Biochemist: Let's begin with the patch of target that the binder covers. The target is a LytTR family transcriptional regulator from Prevotella sp. P2-180, possibly just one domain of it, and the binder is a nanobody of 116 residues. The sequences are these.
Target: MQTNISFSTYNEMYIVDCEKVIYLEADDHYTHVHYLTGAHFMVPFGLSEVMSSVDNVLSNDSFLLRLGRKYVVNLRAVFHVNTVKQVLVLSDNHGNSYSLNLPKATLRQLIDIMSEKTAHRQV
Starting binder: QVQLVESGGGLVQPGGRLRLSCAASGFLLQIPRMQWYRQSPGTERELVAAIRSYSKKTDYGDSVKGRFTISRDNAKTTVYLEMNSLKPEDTATYYCSAHVVGINYWGRGTQVTVSS

Backbone model:
């Protein structure tokens, strides 16, 4: 299945590979694209517009989840969720980590989701 | 805690119509996909209709295409199923579902019975 999305203006085309995304970040009318490779670039389309395109190409088993208004996160990259510190840590393929601040309640809901998706044991 | 509450089911004659509603609560994220499923005794649940939150793309089961319409209220996390030209074969328990990255959350269901 094709997982590339594209966006065009009159003079430009942007092509984003959804499989490479570690997270997306809203910036007004722009979206920051962070790839698992460490690449970072912006597209001149708001996060909701980007997610409309993602929604069209990804299946029911999508790995990209919008968390609040600011972030879309690749759940395959989630390393650590800390509700007390309000931090979500993502890990890339190169040993780098990315810390995102999110509300405690949102992170608790994410823990519930991740528990359903993984081979989970609670101690 | 997440909750899905269906309403609008009932008894209707063949050729009649019903409108089902599903109110979602307790989700702190935008639900990517809302769905209606149905199940008759002795069968597996089958997809009736789905609507995607961002693109608003809809999907329908073959047996209901042209007769049923799924829609949603963007201001509220409510999804609707408009059911027209109902047939006895549409008799089932109808379940609302919130689909989040491969996980289905289910309501308790509402009964629809189509009979003379």
Which surface is in play?

Structural biologist: Two helical stretches of the target, one around M51 to N56 and one from A105 to K117, with the strand residues L64 to L67 and the loop around N60 between them. It mixes greasy side chains (L65, L75, I113) with charged ones (D55, R66, E116, K117). Binder numbers simply count along the chain. In the starting binder, CDR1 residues L28 and L29 lie near target A105, Q109 and L65. CDR2 residues R52, Y54 and S55 gather around target D55. In CDR3, H99 bonds to target N60, V101 rests on L65 and L75, and I103 sits against I113, E116 and K117. Keep in mind that the structures and the verdicts on binding all come from computation; nothing here has been measured at the bench.

Biochemist: The first step makes two swaps together, G26L in CDR1 and S55A in CDR2. Would they damage the interface with the target?

Structural biologist: Yes, predicted binding suffers, so the starting binder remains the running best. L26 keeps the backbone hydrogen bond that G26 makes to target Q109. S55 hydrogen-bonds to target D55 and N56, and A55 keeps only its contact with D55. Alanine has no polar group to replace serine's, which probably contributes, but the two swaps aren't separated.

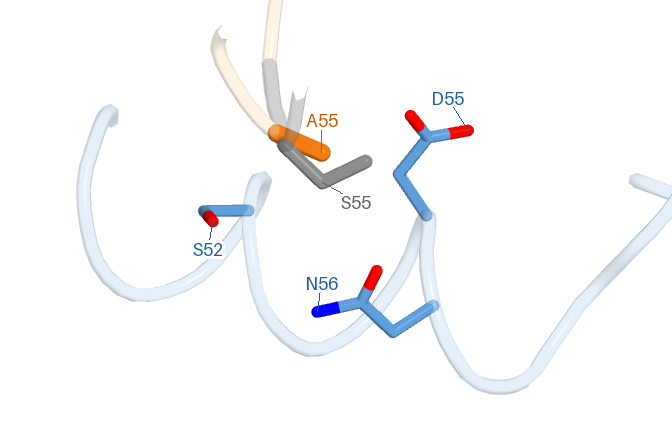
Close-up of S55A with target residues S52, D55 and N56; the old side chain is gray, the new one orange and the target's residues blue. Only one of the repeated predictions is pictured each time, with dashes for its possible hydrogen bonds; the description keeps to bonds found in a majority of the models.

Biochemist: Next is L29I, alone, in CDR1. Does it make the binder bind the target better?

Structural biologist: Yes, predicted binding goes up, and I29 is carried forward in the new running best. L29 rests against target L65. With I29 that contact is no longer listed, and the residue's backbone bonds to target Q109 instead. Both side chains are greasy and equal in size, so the gain may come from the different branching, though the contacts don't prove it.

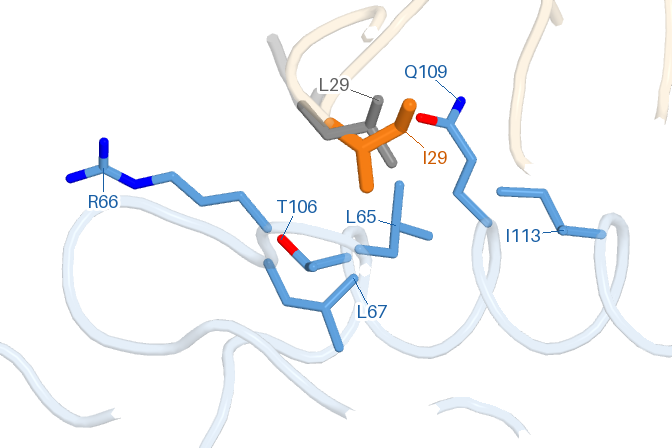
Close-up of L29I with target residues L65, R66, L67, T106, Q109 and I113.

Biochemist: Now I29Q together with S55K. Stronger binder, weaker binder, or no change?

Structural biologist: Much weaker, by prediction, and the running best stays. The model no longer places the binder reliably, so neither Q29 nor K55 has contacts worth reading. What goes missing is I29's backbone bond to target Q109 and S55's bonds to target D55 and N56. A polar glutamine probably suits the greasy surroundings of position 29 poorly, but K55 could be just as much to blame.

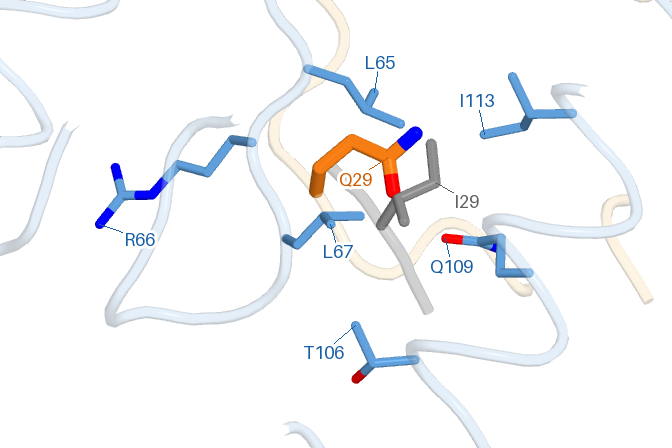
Close-up of I29Q with target residues L65, R66, L67, T106, Q109 and I113.

Biochemist: Four swaps at once: R52H, S53Y and S55T in CDR2, and V101Q in CDR3. Do they harm the modelled interface?

Structural biologist: Yes, the binder is predicted to bind worse, and none of the four is kept. R52 leans on target D55 and S59, while H52 bonds to N60. S53 has only a slight contact with D55, and Y53 finds nothing lasting. T55 stays against D55 but loses the hydrogen bonds S55 makes. Q101 still lies against L65, L75 and K117, and adds I113 and a side-chain bond to the backbone of S62. Those gains don't rescue the set. The weakened hold on D55 is a likely factor, but no single swap can be blamed.

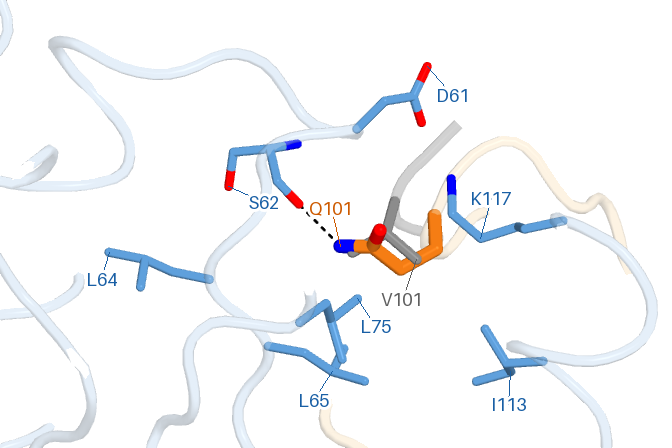
Close-up of V101Q with target residues D61, S62, L64, L65, L75, I113 and K117.

Biochemist: The following step pairs Y54R with V101D. Is the result a better binder?

Structural biologist: No, it is predicted to bind far worse, and the running best is unchanged. Y54 spreads over target M51, S52, D55 and R66, with a backbone bond to D55. V101 sits on L65 and L75 and reaches K117. After the swaps the binder has no dependable placement, so the new contacts can't be read. A charged aspartate probably sits badly beside two leucines, even with K117 nearby, but the pair leaves the shares unknown.

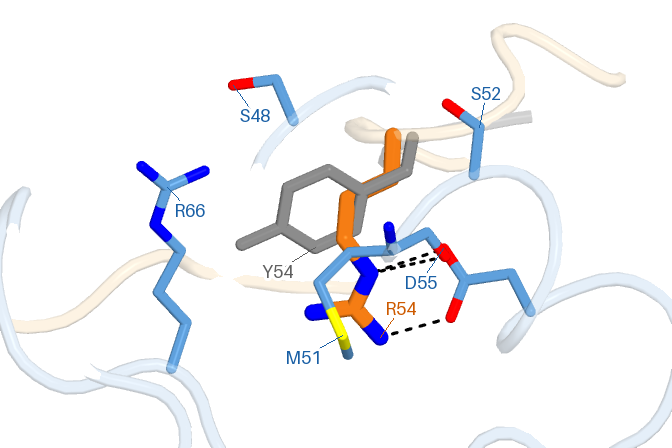
Close-up of Y54R with target residues S48, M51, S52, D55 and R66.

Biochemist: R33T, on its own in CDR1. Which bin: stronger, weaker, or no change?

Structural biologist: No real change is predicted, so the running best stays as it is. R33 hydrogen-bonds to target N60, and the shorter T33 only grazes it. H99 loses its bond to the backbone of N60 as well. Meanwhile L28 gains contact with T106, I29 with L67, and the backbone of Q30 bonds to that of R66. Those gains may offset the losses.

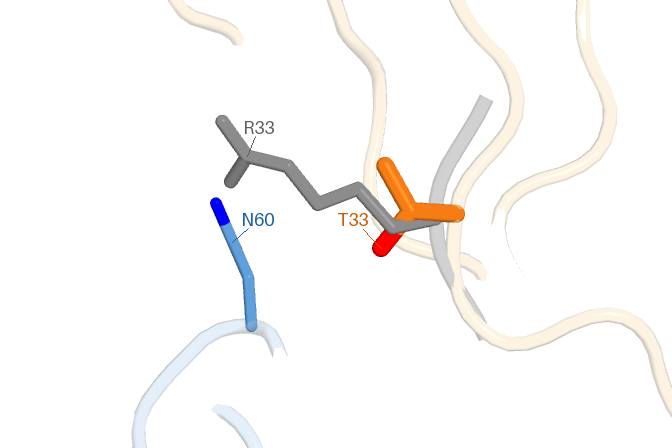
Close-up of R33T with target residue N60.

Biochemist: F27L, also alone in CDR1. Would that hurt the interface?

Structural biologist: Yes, and badly: predicted binding falls a long way, and F27 stays. Yet the listed contacts don't explain it. F27 has only a light touch on target Q109, and so does L27. Perhaps the aromatic ring supports the loop from within the binder, but that is a guess.

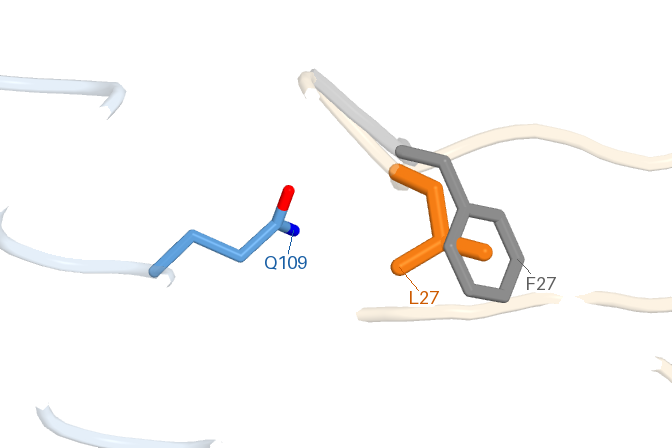
Close-up of F27L with target residue Q109.

Biochemist: Then L28F in CDR1 with K56G in CDR2. Does the pair improve binding?

Structural biologist: Yes, the prediction improves, and both swaps go into the new running best. L28 sits against target A105 and Q109, with a backbone bond to Q109. F28 keeps all of that and adds a backbone bond to T106, while P32 now meets L65. K56 has no lasting target contact, and G56 just brushes D55. The larger aromatic side chain at 28 probably covers the helix better, though this step can't rule out a share for G56.

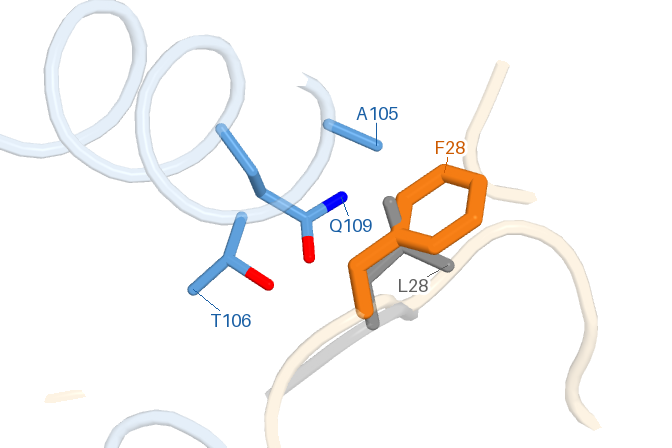
Close-up of L28F with target residues A105, T106 and Q109.

Biochemist: Another set of four: F27Q, R52W, Y54E and S55Y. How would you sort it?

Structural biologist: As a much weaker binder in the predictions; the running best holds. The model can't settle on a placement, so none of the new side chains has a readable contact. At stake are R52's side-chain bonds to the backbones of target D55 and L58, Y54's contacts with M51, D55 and R66, and S55's bonds to D55 and N56. E54 would put a negative charge near the negative D55, a plausible problem, but four swaps at once hide the real culprit.

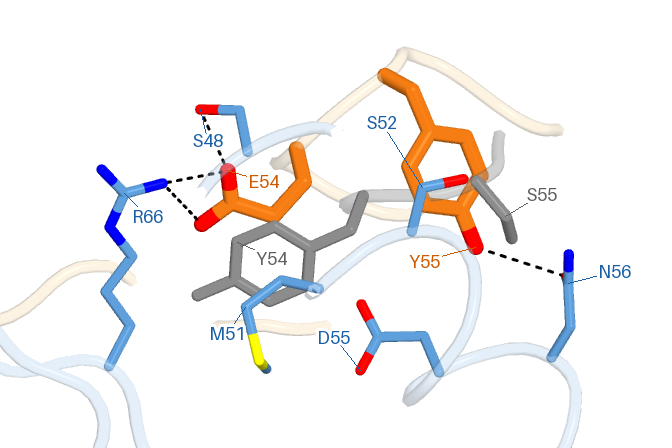
Close-up of Y54E and S55Y with target residues S48, M51, S52, D55, N56 and R66.

Biochemist: F28S changes a residue that came in with the running best, and nothing else. Does it weaken the binder?

Structural biologist: Yes, severely, by prediction, so F28 stays. F28 covers target A105 and Q109 and makes backbone bonds to T106 and Q109. S28 is left with a hydrogen bond to Q109. Contacts fade nearby too: G26 loses its backbone bond to Q109, and P32 lets go of L65. Serine is small and polar, so it probably can't replace the greasy cover of the ring. Here the loss belongs to one swap.

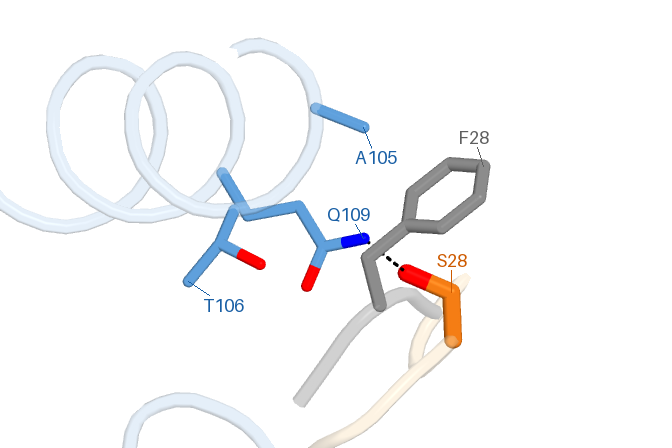
Close-up of F28S with target residues A105, T106 and Q109.

Biochemist: P32Q in CDR1 with I103V in CDR3. Any better?

Structural biologist: No, the pair is predicted to bind worse, and neither swap is adopted. P32 touches target L65; Q32 does too, and its side chain also bonds to the backbone of L64. I103 rests on I113, E116 and K117, whereas the shorter V103 reaches only E116. I29 gains L67, Q109 and L110, so the contact list alone doesn't account for the drop, and the two swaps need separating.

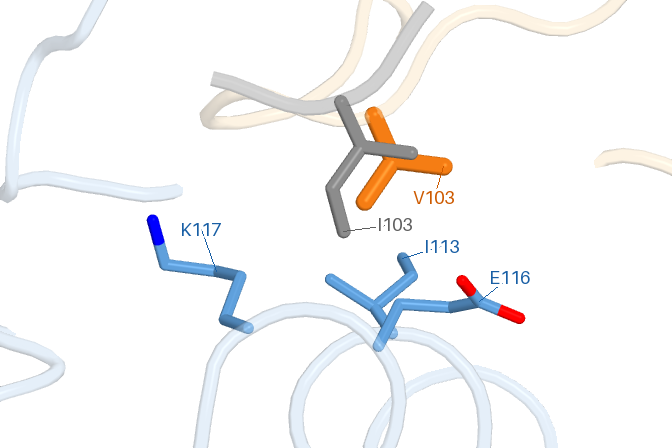
Close-up of I103V with target residues I113, E116 and K117.

Biochemist: So take I103V by itself. Stronger, weaker, or unchanged?

Structural biologist: Essentially unchanged in the predictions, and the running best keeps I103. V103 holds on to target E116 and K117 and gives up I113. P32 also loses its contact with L65. Valine is one carbon smaller but still greasy, which probably explains why so little changes.

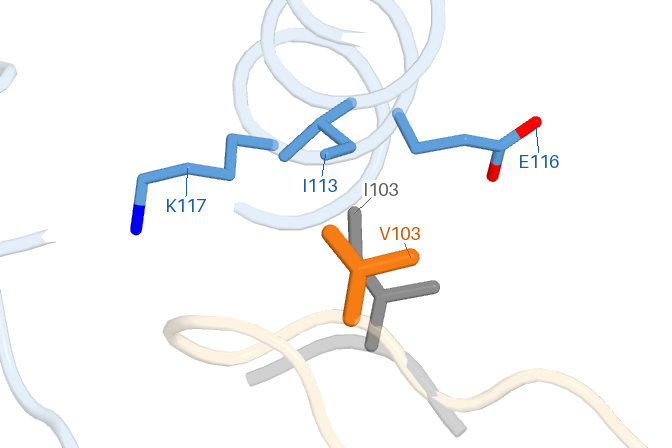
Close-up of I103V, made alone, with target residues I113, E116 and K117.

Biochemist: And P32Q by itself: does it damage the interface?

Structural biologist: Yes, predicted binding is worse, so P32 remains. This points to P32Q as the likely source of the loss when the two were paired. The contacts are a poor guide, though. Q32 still touches target L65, and I29 again gains L67, Q109 and L110, while V100 loses L65. Proline is stiffer than glutamine, so the loop's shape may matter more than the contact.

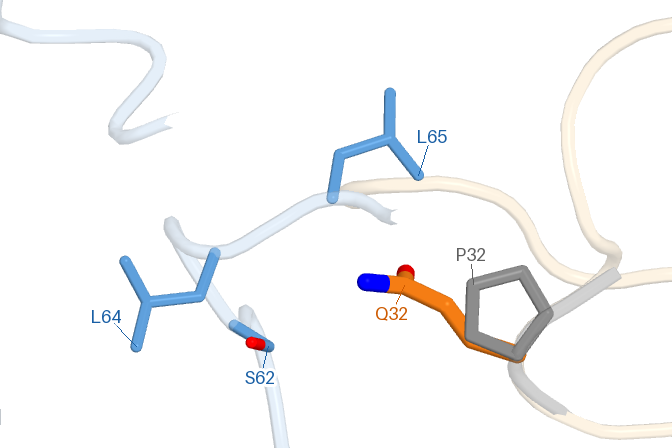
Close-up of P32Q with target residues S62, L64 and L65.

Biochemist: V101A, alone in CDR3. Does it make a better binder?

Structural biologist: No, predicted binding stays about the same, and V101 is retained. V101 lies on target L65, L75 and K117, with a backbone bond to K117. A101 keeps that bond and the K117 contact but is too small to hold the two leucines. G102 gains a backbone bond to D61, which may help make up for it.

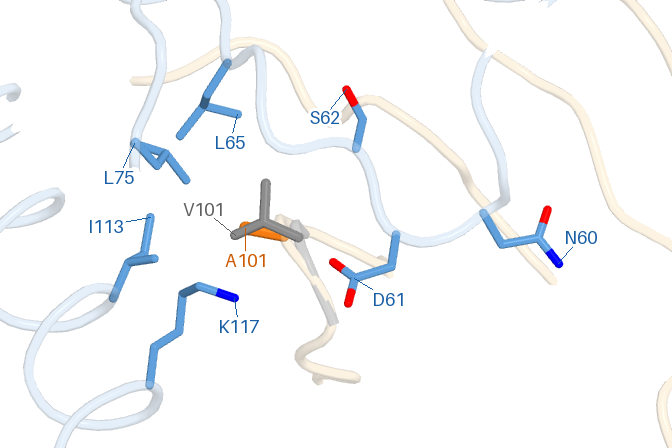
Close-up of V101A with target residues N60, D61, S62, L65, L75, I113 and K117.

Biochemist: The next step swaps P32N, R33E and Y54F along with H99E. Which bin?

Structural biologist: Much weaker, according to the model, and all four are dropped. N32 trades target L65 for a faint touch on D55. E33 keeps a hydrogen bond to N60, but E99 loses H99's bond to the N60 backbone. F54 retains every contact of Y54, so nothing visible points to that swap. Two added negative charges may be part of the trouble, but the contacts don't settle it.

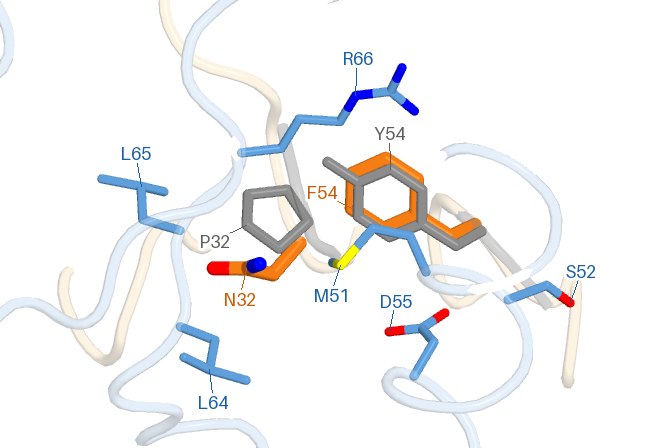
Close-up of Y54F and P32N with target residues M51, S52, D55, L64, L65 and R66.

Biochemist: Now F27Y and I29F in CDR1, with S53Y and S55N in CDR2. Would this set harm binding?

Structural biologist: Yes, it is predicted to bind worse, and the running best stands. I29 sits by target L65 with a backbone bond to Q109; F29 moves to R66, G68 and R69. Y27 makes only glancing contacts, and Y53 makes none that last. N55 keeps a bond to N56 but loses D55, and R52 leaves D55 too. The bulkier ring at 29 may not fit where isoleucine does, though four swaps share the result.

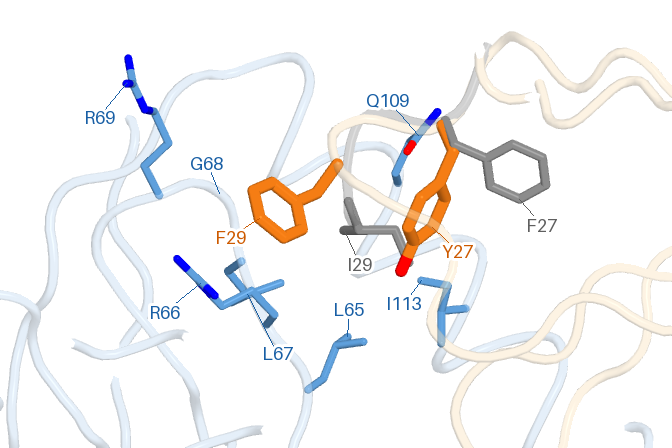
Close-up of I29F and F27Y with target residues L65, R66, L67, G68, R69, Q109 and I113.

Biochemist: Q30E in CDR1, then H99G, V100I and I103V in CDR3. Does this group strengthen the binder?

Structural biologist: Yes, predicted binding improves, and all four swaps enter the new running best. E30, like Q30, only skims target R66. G99 gives up H99's contacts with N60. I100 keeps L65 and adds I113, while V103 stays on E116 and K117. I29 also gains L67, Q109 and L110. The extra carbon at 100 probably adds greasy contact, but the step doesn't isolate it. I103V alone made little difference earlier.

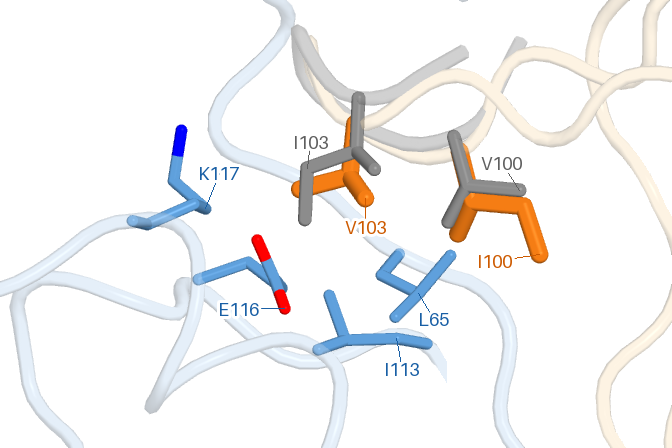
Close-up of I103V and V100I with target residues L65, I113, E116 and K117.

Biochemist: On that background come R33I, R52E, S55Q and V103D. Stronger, weaker, or no change?

Structural biologist: Far weaker, by prediction, so none is kept. I33 loses target N60. E52 bonds to S52 but places its negative charge close to D55, where R52 bonded to backbone and sat comfortably. Q55 shifts to S48, E49 and S52, abandoning D55 and N56. D103 scarcely meets K117. E30 does gain a salt bridge with R66, but I29 loses L67, Q109 and L110. Repulsion between E52 and D55 is a likely contributor, not a proven sole cause.

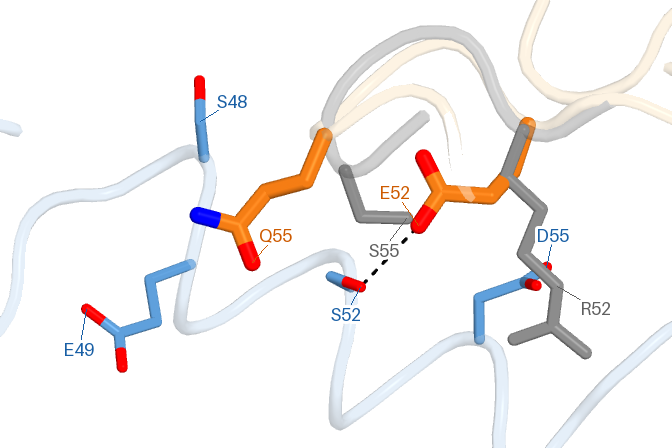
Close-up of S55Q and R52E with target residues S48, E49, S52 and D55, the old binder laid onto the new pose.

Biochemist: Which design comes out on top overall?

Structural biologist: The one that took in Q30E, H99G, V100I and I103V, on top of L29I, L28F and K56G. It is predicted to bind far better than the starting binder.
Best design: QVQLVESGGGLVQPGGRLRLSCAASGFFIEIPRMQWYRQSPGTERELVAAIRSYSGKTDYGDSVKGRFTISRDNAKTTVYLEMNSLKPEDTATYYCSAGIVGVNYWGRGTQVTVSS

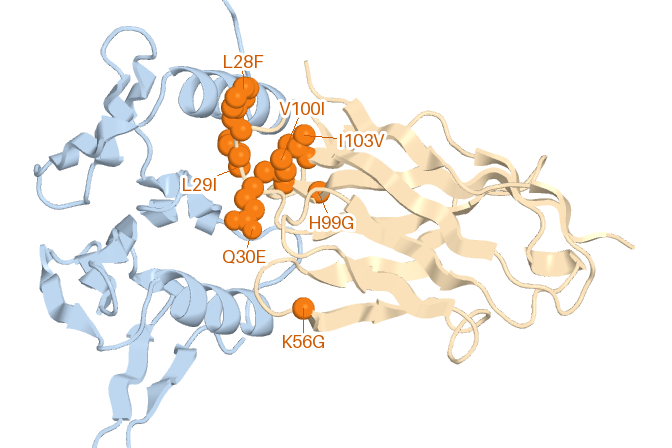
The whole final complex, with the target pale blue, the binder pale orange, and the side chains that differ from the start shown as orange spheres.

Biochemist: What, then, does this target want from a binder?

Structural biologist: The predictions favor a greasy CDR1 against the strand and second helix. Position 28 has the clearest lesson: keep a large aromatic there, since serine alone costs a great deal. At 29, isoleucine beats leucine; glutamine and phenylalanine appear only in losing sets. Keep F27 and P32, even though their contacts don't say why.

Around target D55, the predictions favor keeping R52, Y54 and S55. Every set that alters one of them loses, so the trio looks important, but no swap there was tried alone. S55 is best left a small serine that can hydrogen-bond, and acidic residues near D55 are a poor bet.

In CDR3, use modest greasy side chains: isoleucine at 100, valine at 101, and valine or isoleucine at 103. Position 101 tolerates alanine, but sets with aspartate at 101 or 103 fare far worse. R33 tolerates threonine, and H99 can become glycine within a winning set, so the bonds to target N60 look less critical than the hold on D55 and the greasy cover over L65 and Q109.